# Fitting a nanobody to a nitrogen fixation protein

A glycine just past the end of a helix is the landmark of this site: it has no side chain, so a binder meets its bare backbone. It belongs to the target, a nitrogen fixation protein from Candidatus Thiodictyon syntrophicum.

Target sequence: MKIAIATKDYTRVAGHAGQARHWLLYDSEAQGPQPVRVELPKAQVFHHWEGEGPHPLDGICAIVAGSAGEGFRRRMAKQGVELLLTGEPDADRALRSVLSGEVLPDPGFDPGMLLCRLRDLFSKH

Starting nanobody: QVQLQESGGGLVQPGGSLRLSCAASGTNFSRSIMGWYRQAPGKERELVASILSNGRTNYAESVEGRFTISRDNVKNTLYLQMNSLKPEDTAMYYCRDIIRNSWGQGTQVTVSS

Folding the sequences together gives this model.
């Protein structure tokens, strides 16, 4: 099972999951230290990704992020990828909470910020 | 849509055993992380145990060695075997699909002398 955390800098949970370049990737079947750091090439950032060929985050069952647009949510749902939105700022803590079952904090209550992020995601399609 | 239905709760004497079940539907059960939680009156809901898709388990310290979480990916059912029950284990017990953040309705466990 693979879980990805959208991050700003590998340490902080990022908003705008569809625009994130820096990810933590947890793989329950992998050998060695987990999670691993993944930097997406610009063309493979999900907002830009056409969906053809291999992707560094292939096979994930879930994404953790601070926010995501409705279009991104629908795209992930079609691929069977769950989207977990949270106000938890620490990426390692967010991952540990998902794996242990500790309840993640809800995302922030700023509807204007959320609407701006949604507008940006839709306008780039 | 995820649907989770708990069963197996009831009244039991201290030192007794119960087995809770959670039937799951509308989810990719074999690819999810599942958990049991409990809430006593006036307390916050707390994690009891969780199990990853690969079978790795995690337990609250207060139940480790007494409770066993397990899953049947063919029947899409989560289990909690509760042994050596104590009055402190009295609570409403909830099943959760952690990946989908979906909760069942709960089943009451009451441990009283």

None of these binders has been made or assayed; structures and outcomes alike are computed. Residues are numbered sequentially along each chain, not by an antibody scheme.

At the start, binder Tyr37 and Arg96 hydrogen-bond to the backbone of that glycine, Gly101. Binder Ile33 rests against target Met1, Val98 and Leu99, while binder Arg100 forms a salt bridge with target Glu82. Each round makes one or more swaps in the template, the best design so far, and is judged against it.

## Round 1

What follows from changing asparagine 58 to arginine in the binder's CDR2 loop?

Prediction: The variant is a far poorer predicted binder. Asn58 only grazes target Ser100, and with arginine the nanobody cannot be placed reliably. A long, charged side chain may fit badly beside the helix end.

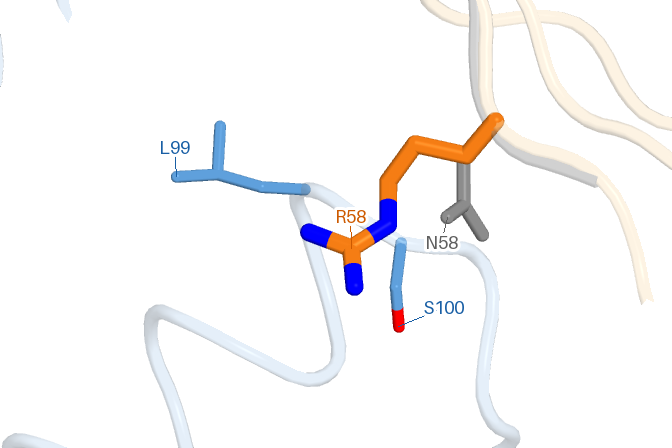
Asparagine 58 to arginine, overlaid on the template's pose, with the old side chain gray, the new one orange, and target Leu99 and Ser100 blue. These views use one predicted model apiece and draw its polar contacts as dashes; the text goes by what most predictions agree on, which may be fewer bonds.

## Round 2

How does the design respond to asparagine 54 to phenylalanine, also in CDR2?

Prediction: It becomes a much poorer predicted binder. Asn54 lightly touches target Ser28 and Glu29, while the variant's position is uncertain. A greasy ring plausibly suits these polar neighbors less well than an amide does.

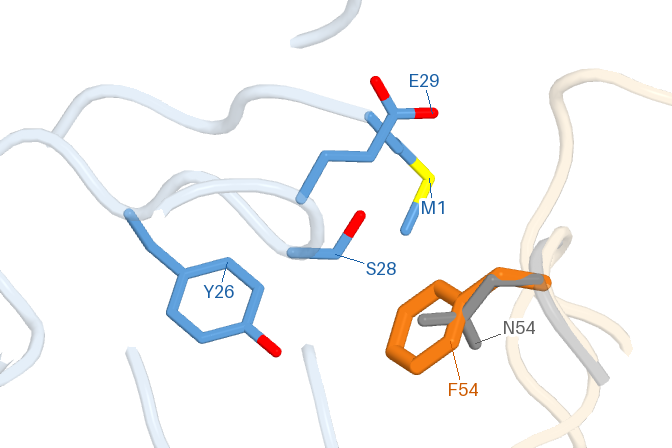
Asparagine 54 to phenylalanine, with target Met1, Tyr26, Ser28 and Glu29.

## Round 3

In CDR1, what is the effect of isoleucine 33 to phenylalanine?

Prediction: A far poorer predicted binder results. Ile33 lies against target Met1, Val98 and Leu99, and no dependable complex emerges with phenylalanine. Both side chains are hydrophobic, so size or shape is the likely problem.

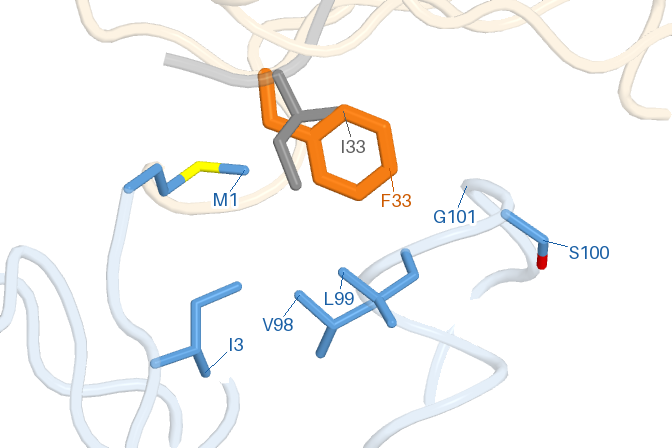
Isoleucine 33 to phenylalanine, overlaid on the template's pose near target Met1, Val98 and Leu99.

## Round 4

What does arginine 31 to asparagine do in the same loop?

Prediction: This is a better predicted binder, and it becomes the template. Arg31 skims target Met1, Gly59, Ile60 and Cys61; Asn31 skims only Met1 and Cys61. These faint contacts do not explain the gain, though a long, flexible side chain that grips little may be a liability.

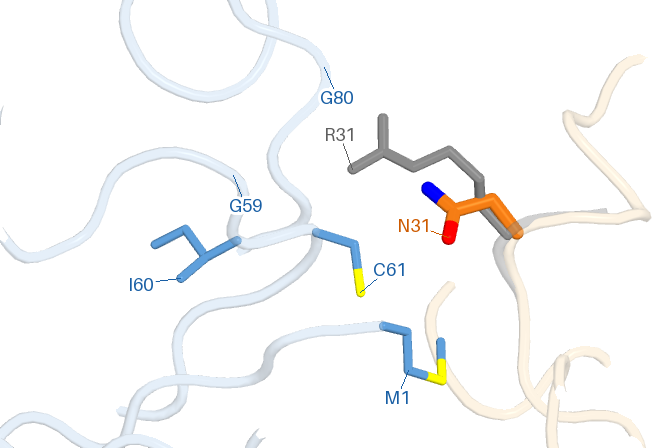
Arginine 31 to asparagine, with target Met1, Gly59, Ile60 and Cys61.

## Round 5

What happens when leucine 52 to phenylalanine in CDR2 accompanies arginine 100 to serine in CDR3?

Prediction: The pair makes a much poorer predicted binder. In the template, Leu52 presses on target Leu99 and Arg100 pairs with target Glu82; the variant has no trustworthy placement. Serine cannot form a salt bridge and the ring may crowd the helix, but neither swap is isolated.

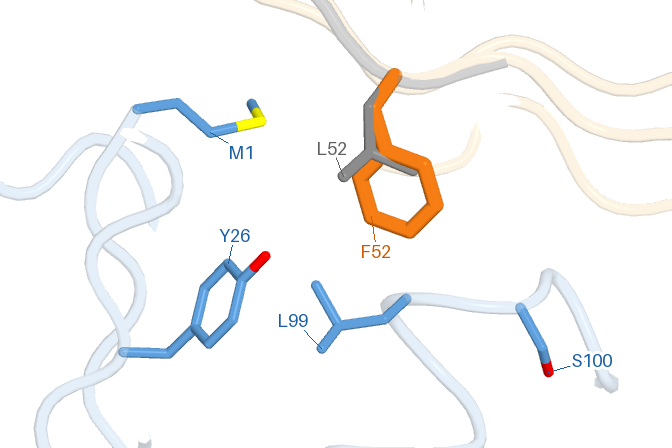
Leucine 52 to phenylalanine, overlaid on the template's pose near target Met1, Tyr26, Leu99 and Ser100.

## Round 6

How does serine 32 to glutamate fare in CDR1?

Prediction: It yields a far poorer predicted binder. Ser32 just reaches target Met1, and with glutamate the binding arrangement is unresolved. So slight a contact explains little, although the added bulk or charge may be hard to accommodate.

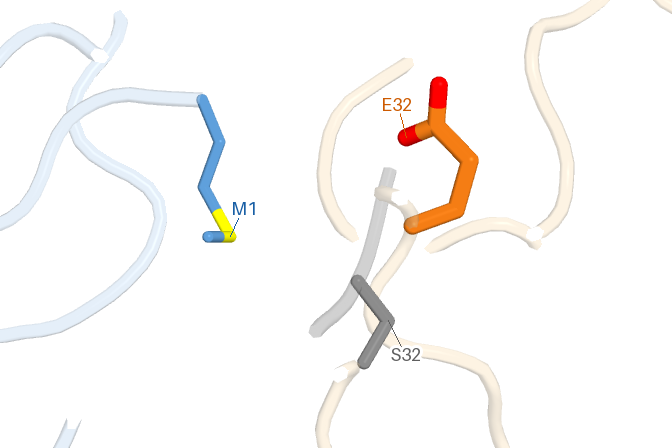
Serine 32 to glutamate, beside target Met1.

## Round 7

What about serine 32 to isoleucine, together with isoleucine 99 to leucine in CDR3?

Prediction: This variant is a poorer predicted binder by a wide margin. The template's Ser32 brushes target Met1 and its Ile99 sits against target Ala62 and Glu82, but the new contacts cannot be assigned. Extra bulk at 32, altered branching at 99, or both could be responsible.

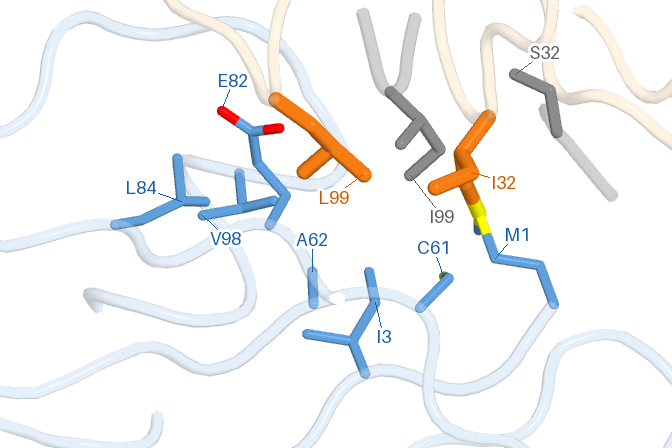
Serine 32 to isoleucine and isoleucine 99 to leucine, with target Met1, Ala62 and Glu82.

## Round 8

Within CDR3, what comes of combining isoleucine 98 to valine with arginine 100 to alanine?

Prediction: The combination is a far poorer predicted binder. Binder Ile98 lies against target Gly101 and Arg100 bridges to target Glu82, whereas the variant finds no convincing fit. Valine removes only one carbon while alanine removes a charge pair, making the latter the likelier cause.

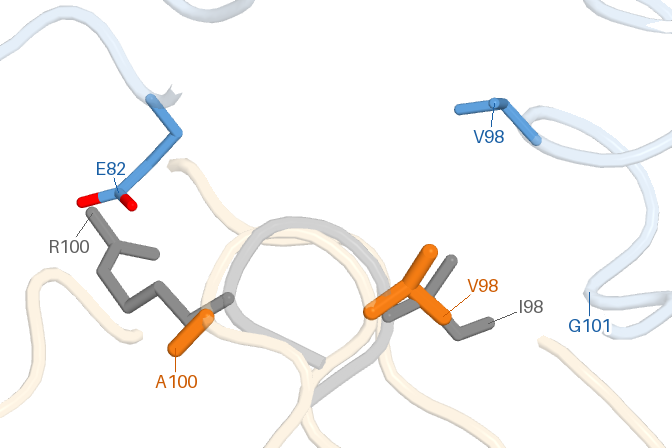
Isoleucine 98 to valine and arginine 100 to alanine, overlaid on the template's pose near target Glu82, Val98 and Gly101.

## Round 9

What does isoleucine 98 to valine do alone?

Prediction: It gives a better predicted binder, the new template. Binder Val98 keeps the contact with target Gly101 and adds one with the target's own Val98, while binder Leu47 gains target Glu102. The shorter side chain may let the surfaces settle closer. This also points to the loss of Arg100 as the trouble in round 8.

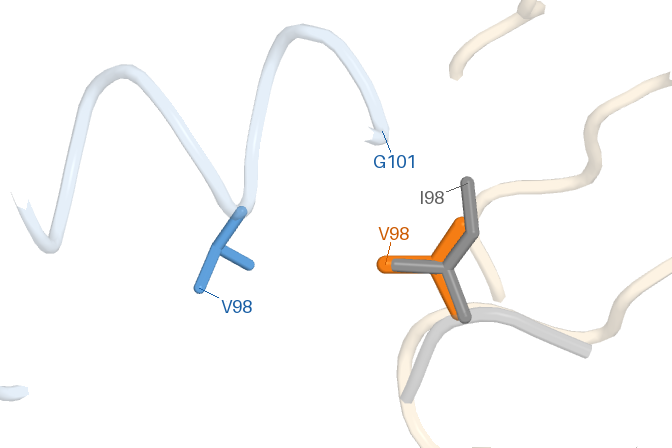
Isoleucine 98 to valine, with target Val98 and Gly101.

## Round 10

How do serine 50 to isoleucine in CDR2 and arginine 100 to histidine in CDR3 work out?

Prediction: Together they make a much poorer predicted binder. Ser50 hydrogen-bonds to the backbone of target Ser100; isoleucine, lacking a hydroxyl, merely leans on that residue. His100 still touches target Glu82, but a hydrogen bond replaces the salt bridge. Binder Ile33 also loses target Val98, and binder Leu47 loses target Gly101 and Glu102. Either change in polar bonding could underlie the decline.

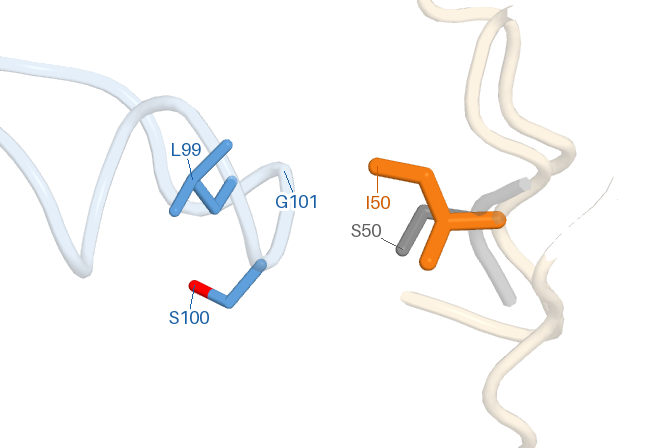
Serine 50 to isoleucine, with target Leu99, Ser100 and Gly101.

## Round 11

Where does serine 30 to alanine in CDR1 leave the design?

Prediction: It is about as good a predicted binder as the template, which keeps Ser30. Neither residue makes steady contact with the target, so the hydroxyl probably contributes little.

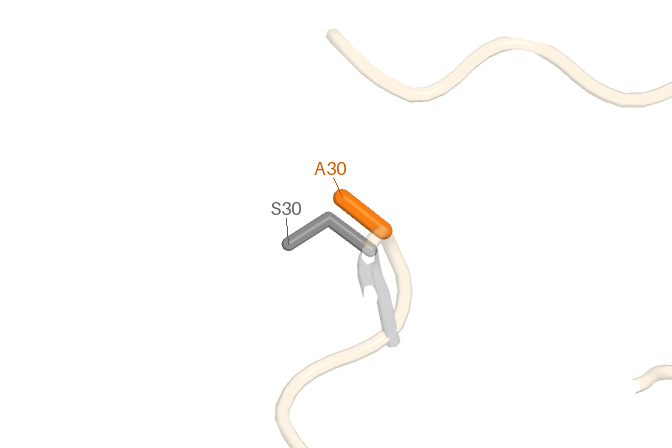
Serine 30 to alanine, with no target residue near enough to show.

## Round 12

What results from serine 32 to alanine plus isoleucine 99 to alanine?

Prediction: The result is a far poorer predicted binder. In the current template, Ser32 grazes target Met1, and Ile99 covers target Met1, Ala62 and Glu82. The variant cannot be positioned with confidence. Alanine at 99 probably leaves that patch underfilled, though the swap at 32 may contribute.

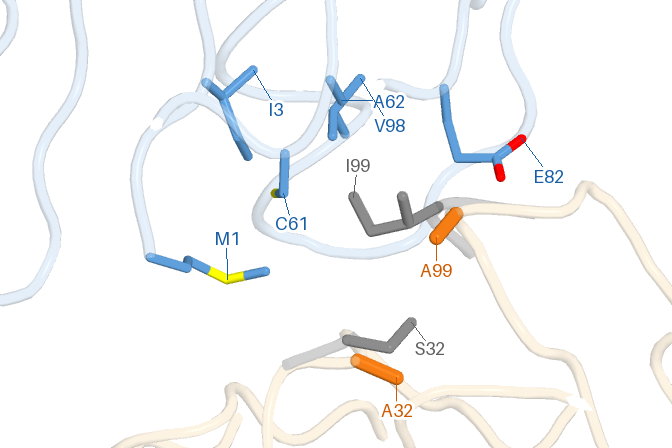
Serine 32 to alanine and isoleucine 99 to alanine, overlaid on the template's pose near target Met1, Ala62 and Glu82.

## Round 13

In CDR2, what follows from arginine 56 to tyrosine?

Prediction: The variant is a comparable predicted binder, and the template keeps Arg56. Neither side chain engages the target consistently. Binder Leu47 loses its contact with target Glu102, apparently at little cost.

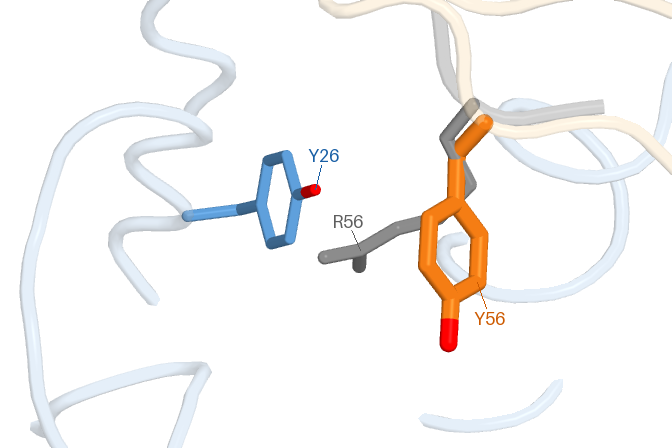
Arginine 56 to tyrosine, near target Tyr26.

## Round 14

How does CDR3 take arginine 96 to tryptophan along with arginine 100 to histidine?

Prediction: A much poorer predicted binder emerges. Arg96 hydrogen-bonds to the backbone of target Gly101 and Arg100 pairs with target Glu82; without them, no reliable arrangement is found. Both polar anchors are probably disturbed, but their shares cannot be separated.

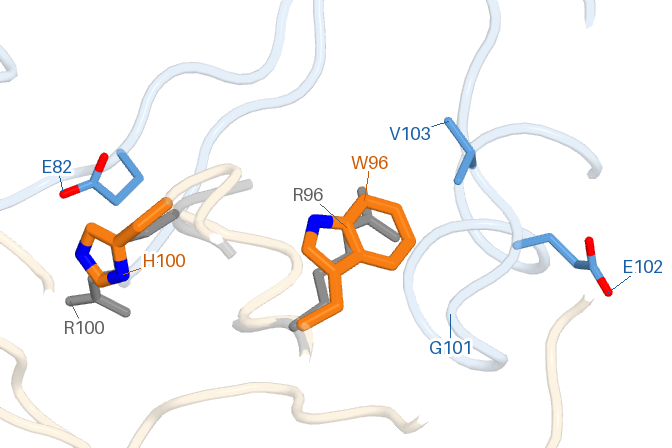
Arginine 96 to tryptophan and arginine 100 to histidine, overlaid on the template's pose near target Glu82, Gly101 and Val103.

## Round 15

What is the effect of serine 53 to proline in CDR2 with isoleucine 99 to phenylalanine in CDR3?

Prediction: The design is a better predicted binder, and both swaps enter the template. Ser53 only brushes target Met1 and Ser28, whereas Pro53 sits against Met1. Phe99 keeps isoleucine's contacts with target Met1, Ala62 and Glu82 and extends to Ile3, Cys61 and Val98, suggesting that the ring fills a largely hydrophobic hollow.

Elsewhere, binder Leu52 gains target Met1, and binder Asn54 and Arg56 hydrogen-bond to target Glu29 and Tyr26, respectively. Binder Val98 lets go of target Val98 and Gly101. Neither swap can be credited alone.

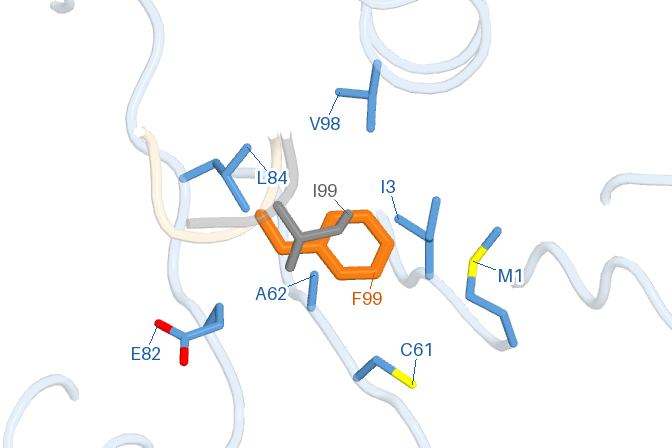
Isoleucine 99 to phenylalanine, with target Met1, Ile3, Cys61, Ala62, Glu82 and Val98.

## Round 16

What do arginine 96 to isoleucine and phenylalanine 99 to lysine do together?

Prediction: They produce a far poorer predicted binder. Its placement is too uncertain to read contacts from. Isoleucine cannot reproduce Arg96's hydrogen bond to target Gly101, and lysine would bring a charge into Phe99's mostly nonpolar surroundings. Either could account for the drop.

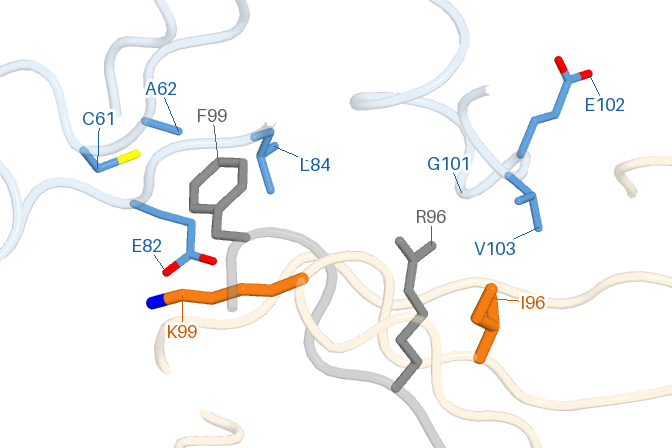
Arginine 96 to isoleucine and phenylalanine 99 to lysine, with target Cys61, Ala62, Glu82 and Gly101.

## Round 17

How does arginine 96 to tyrosine fare?

Prediction: This single swap makes a much poorer predicted binder. Tyr96 rests on target Val103 instead of bonding to the Gly101 backbone. Binder Tyr37 gains a hydrogen bond to the backbone of target Val103 but stops packing against Gly101, and binder Val98 regains target Val98 and Gly101. Binder Leu47 loses target Glu102, and binder Asn58 loses a hydrogen bond to the backbone of target Ser100. The new contacts seem not to replace what arginine holds in place.

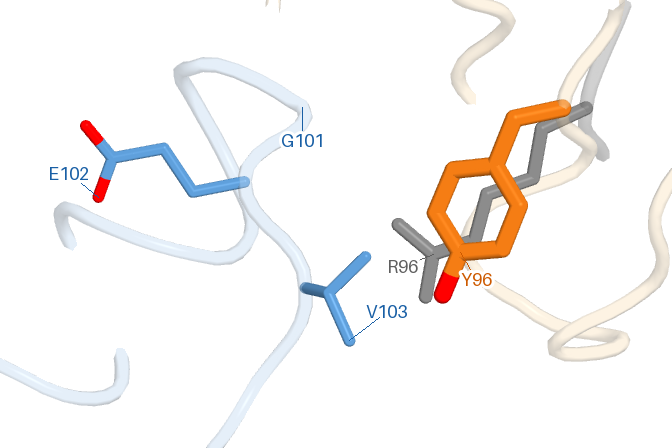
Arginine 96 to tyrosine, with target Gly101, Glu102 and Val103.

## Round 18

What comes of phenylalanine 99 to tyrosine?

Prediction: The tyrosine variant is a far poorer predicted binder. Its ring still meets target Ile3, Cys61, Ala62 and Glu82, but no longer Met1 or Val98. The added hydroxyl may be awkward to bury, shifting the ring away from those hydrophobic partners.

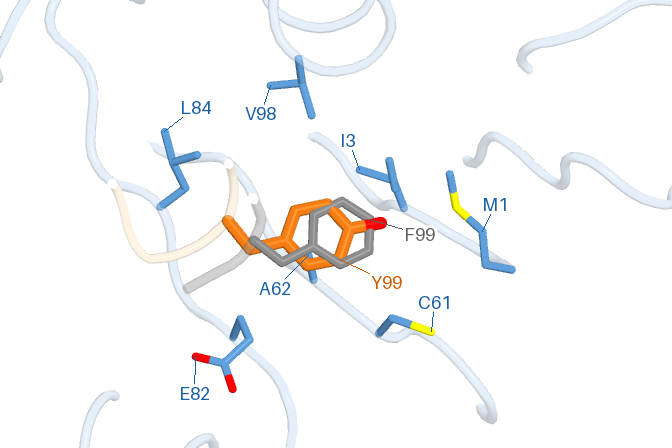
Phenylalanine 99 to tyrosine, with target Met1, Ile3, Cys61, Ala62, Glu82 and Val98.

## What this target wants from a binder

The best design is the template from round 15, a far better predicted binder than the start, with a confidently modelled interface. It carries arginine 31 to asparagine, serine 53 to proline, isoleucine 98 to valine and isoleucine 99 to phenylalanine.

Final nanobody: QVQLQESGGGLVQPGGSLRLSCAASGTNFSNSIMGWYRQAPGKERELVASILPNGRTNYAESVEGRFTISRDNVKNTLYLQMNSLKPEDTAMYYCRDVFRNSWGQGTQVTVSS

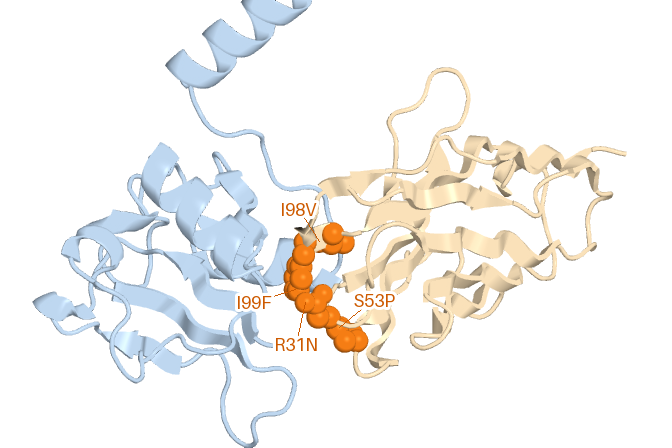
The final complex, with the target pale blue, the binder pale orange, and side chains that differ from the start as orange spheres.

The predictions favor well-fitted hydrophobic side chains around target Met1 and Val98: isoleucine at binder position 33, leucine at 52, and phenylalanine at 99 in company with proline at 53. They also prefer the smaller asparagine at 31 and valine at 98.

They favor polar anchors around that patch. Binder Tyr37 and Arg96 hydrogen-bond to the backbone of target Gly101, binder Ser50 and Asn58 to that of target Ser100, and binder Arg100 supplies a positive charge for target Glu82.

On the evidence of single swaps, they disfavor phenylalanine at binder positions 33 and 54, tyrosine at 96 and 99, glutamate at 32 and arginine at 58. Every variant lacking Arg100 is also a far poorer predicted binder, though each carries a second swap. Aromatic bulk appears useful only where the target has room for it and no polar anchor is given up.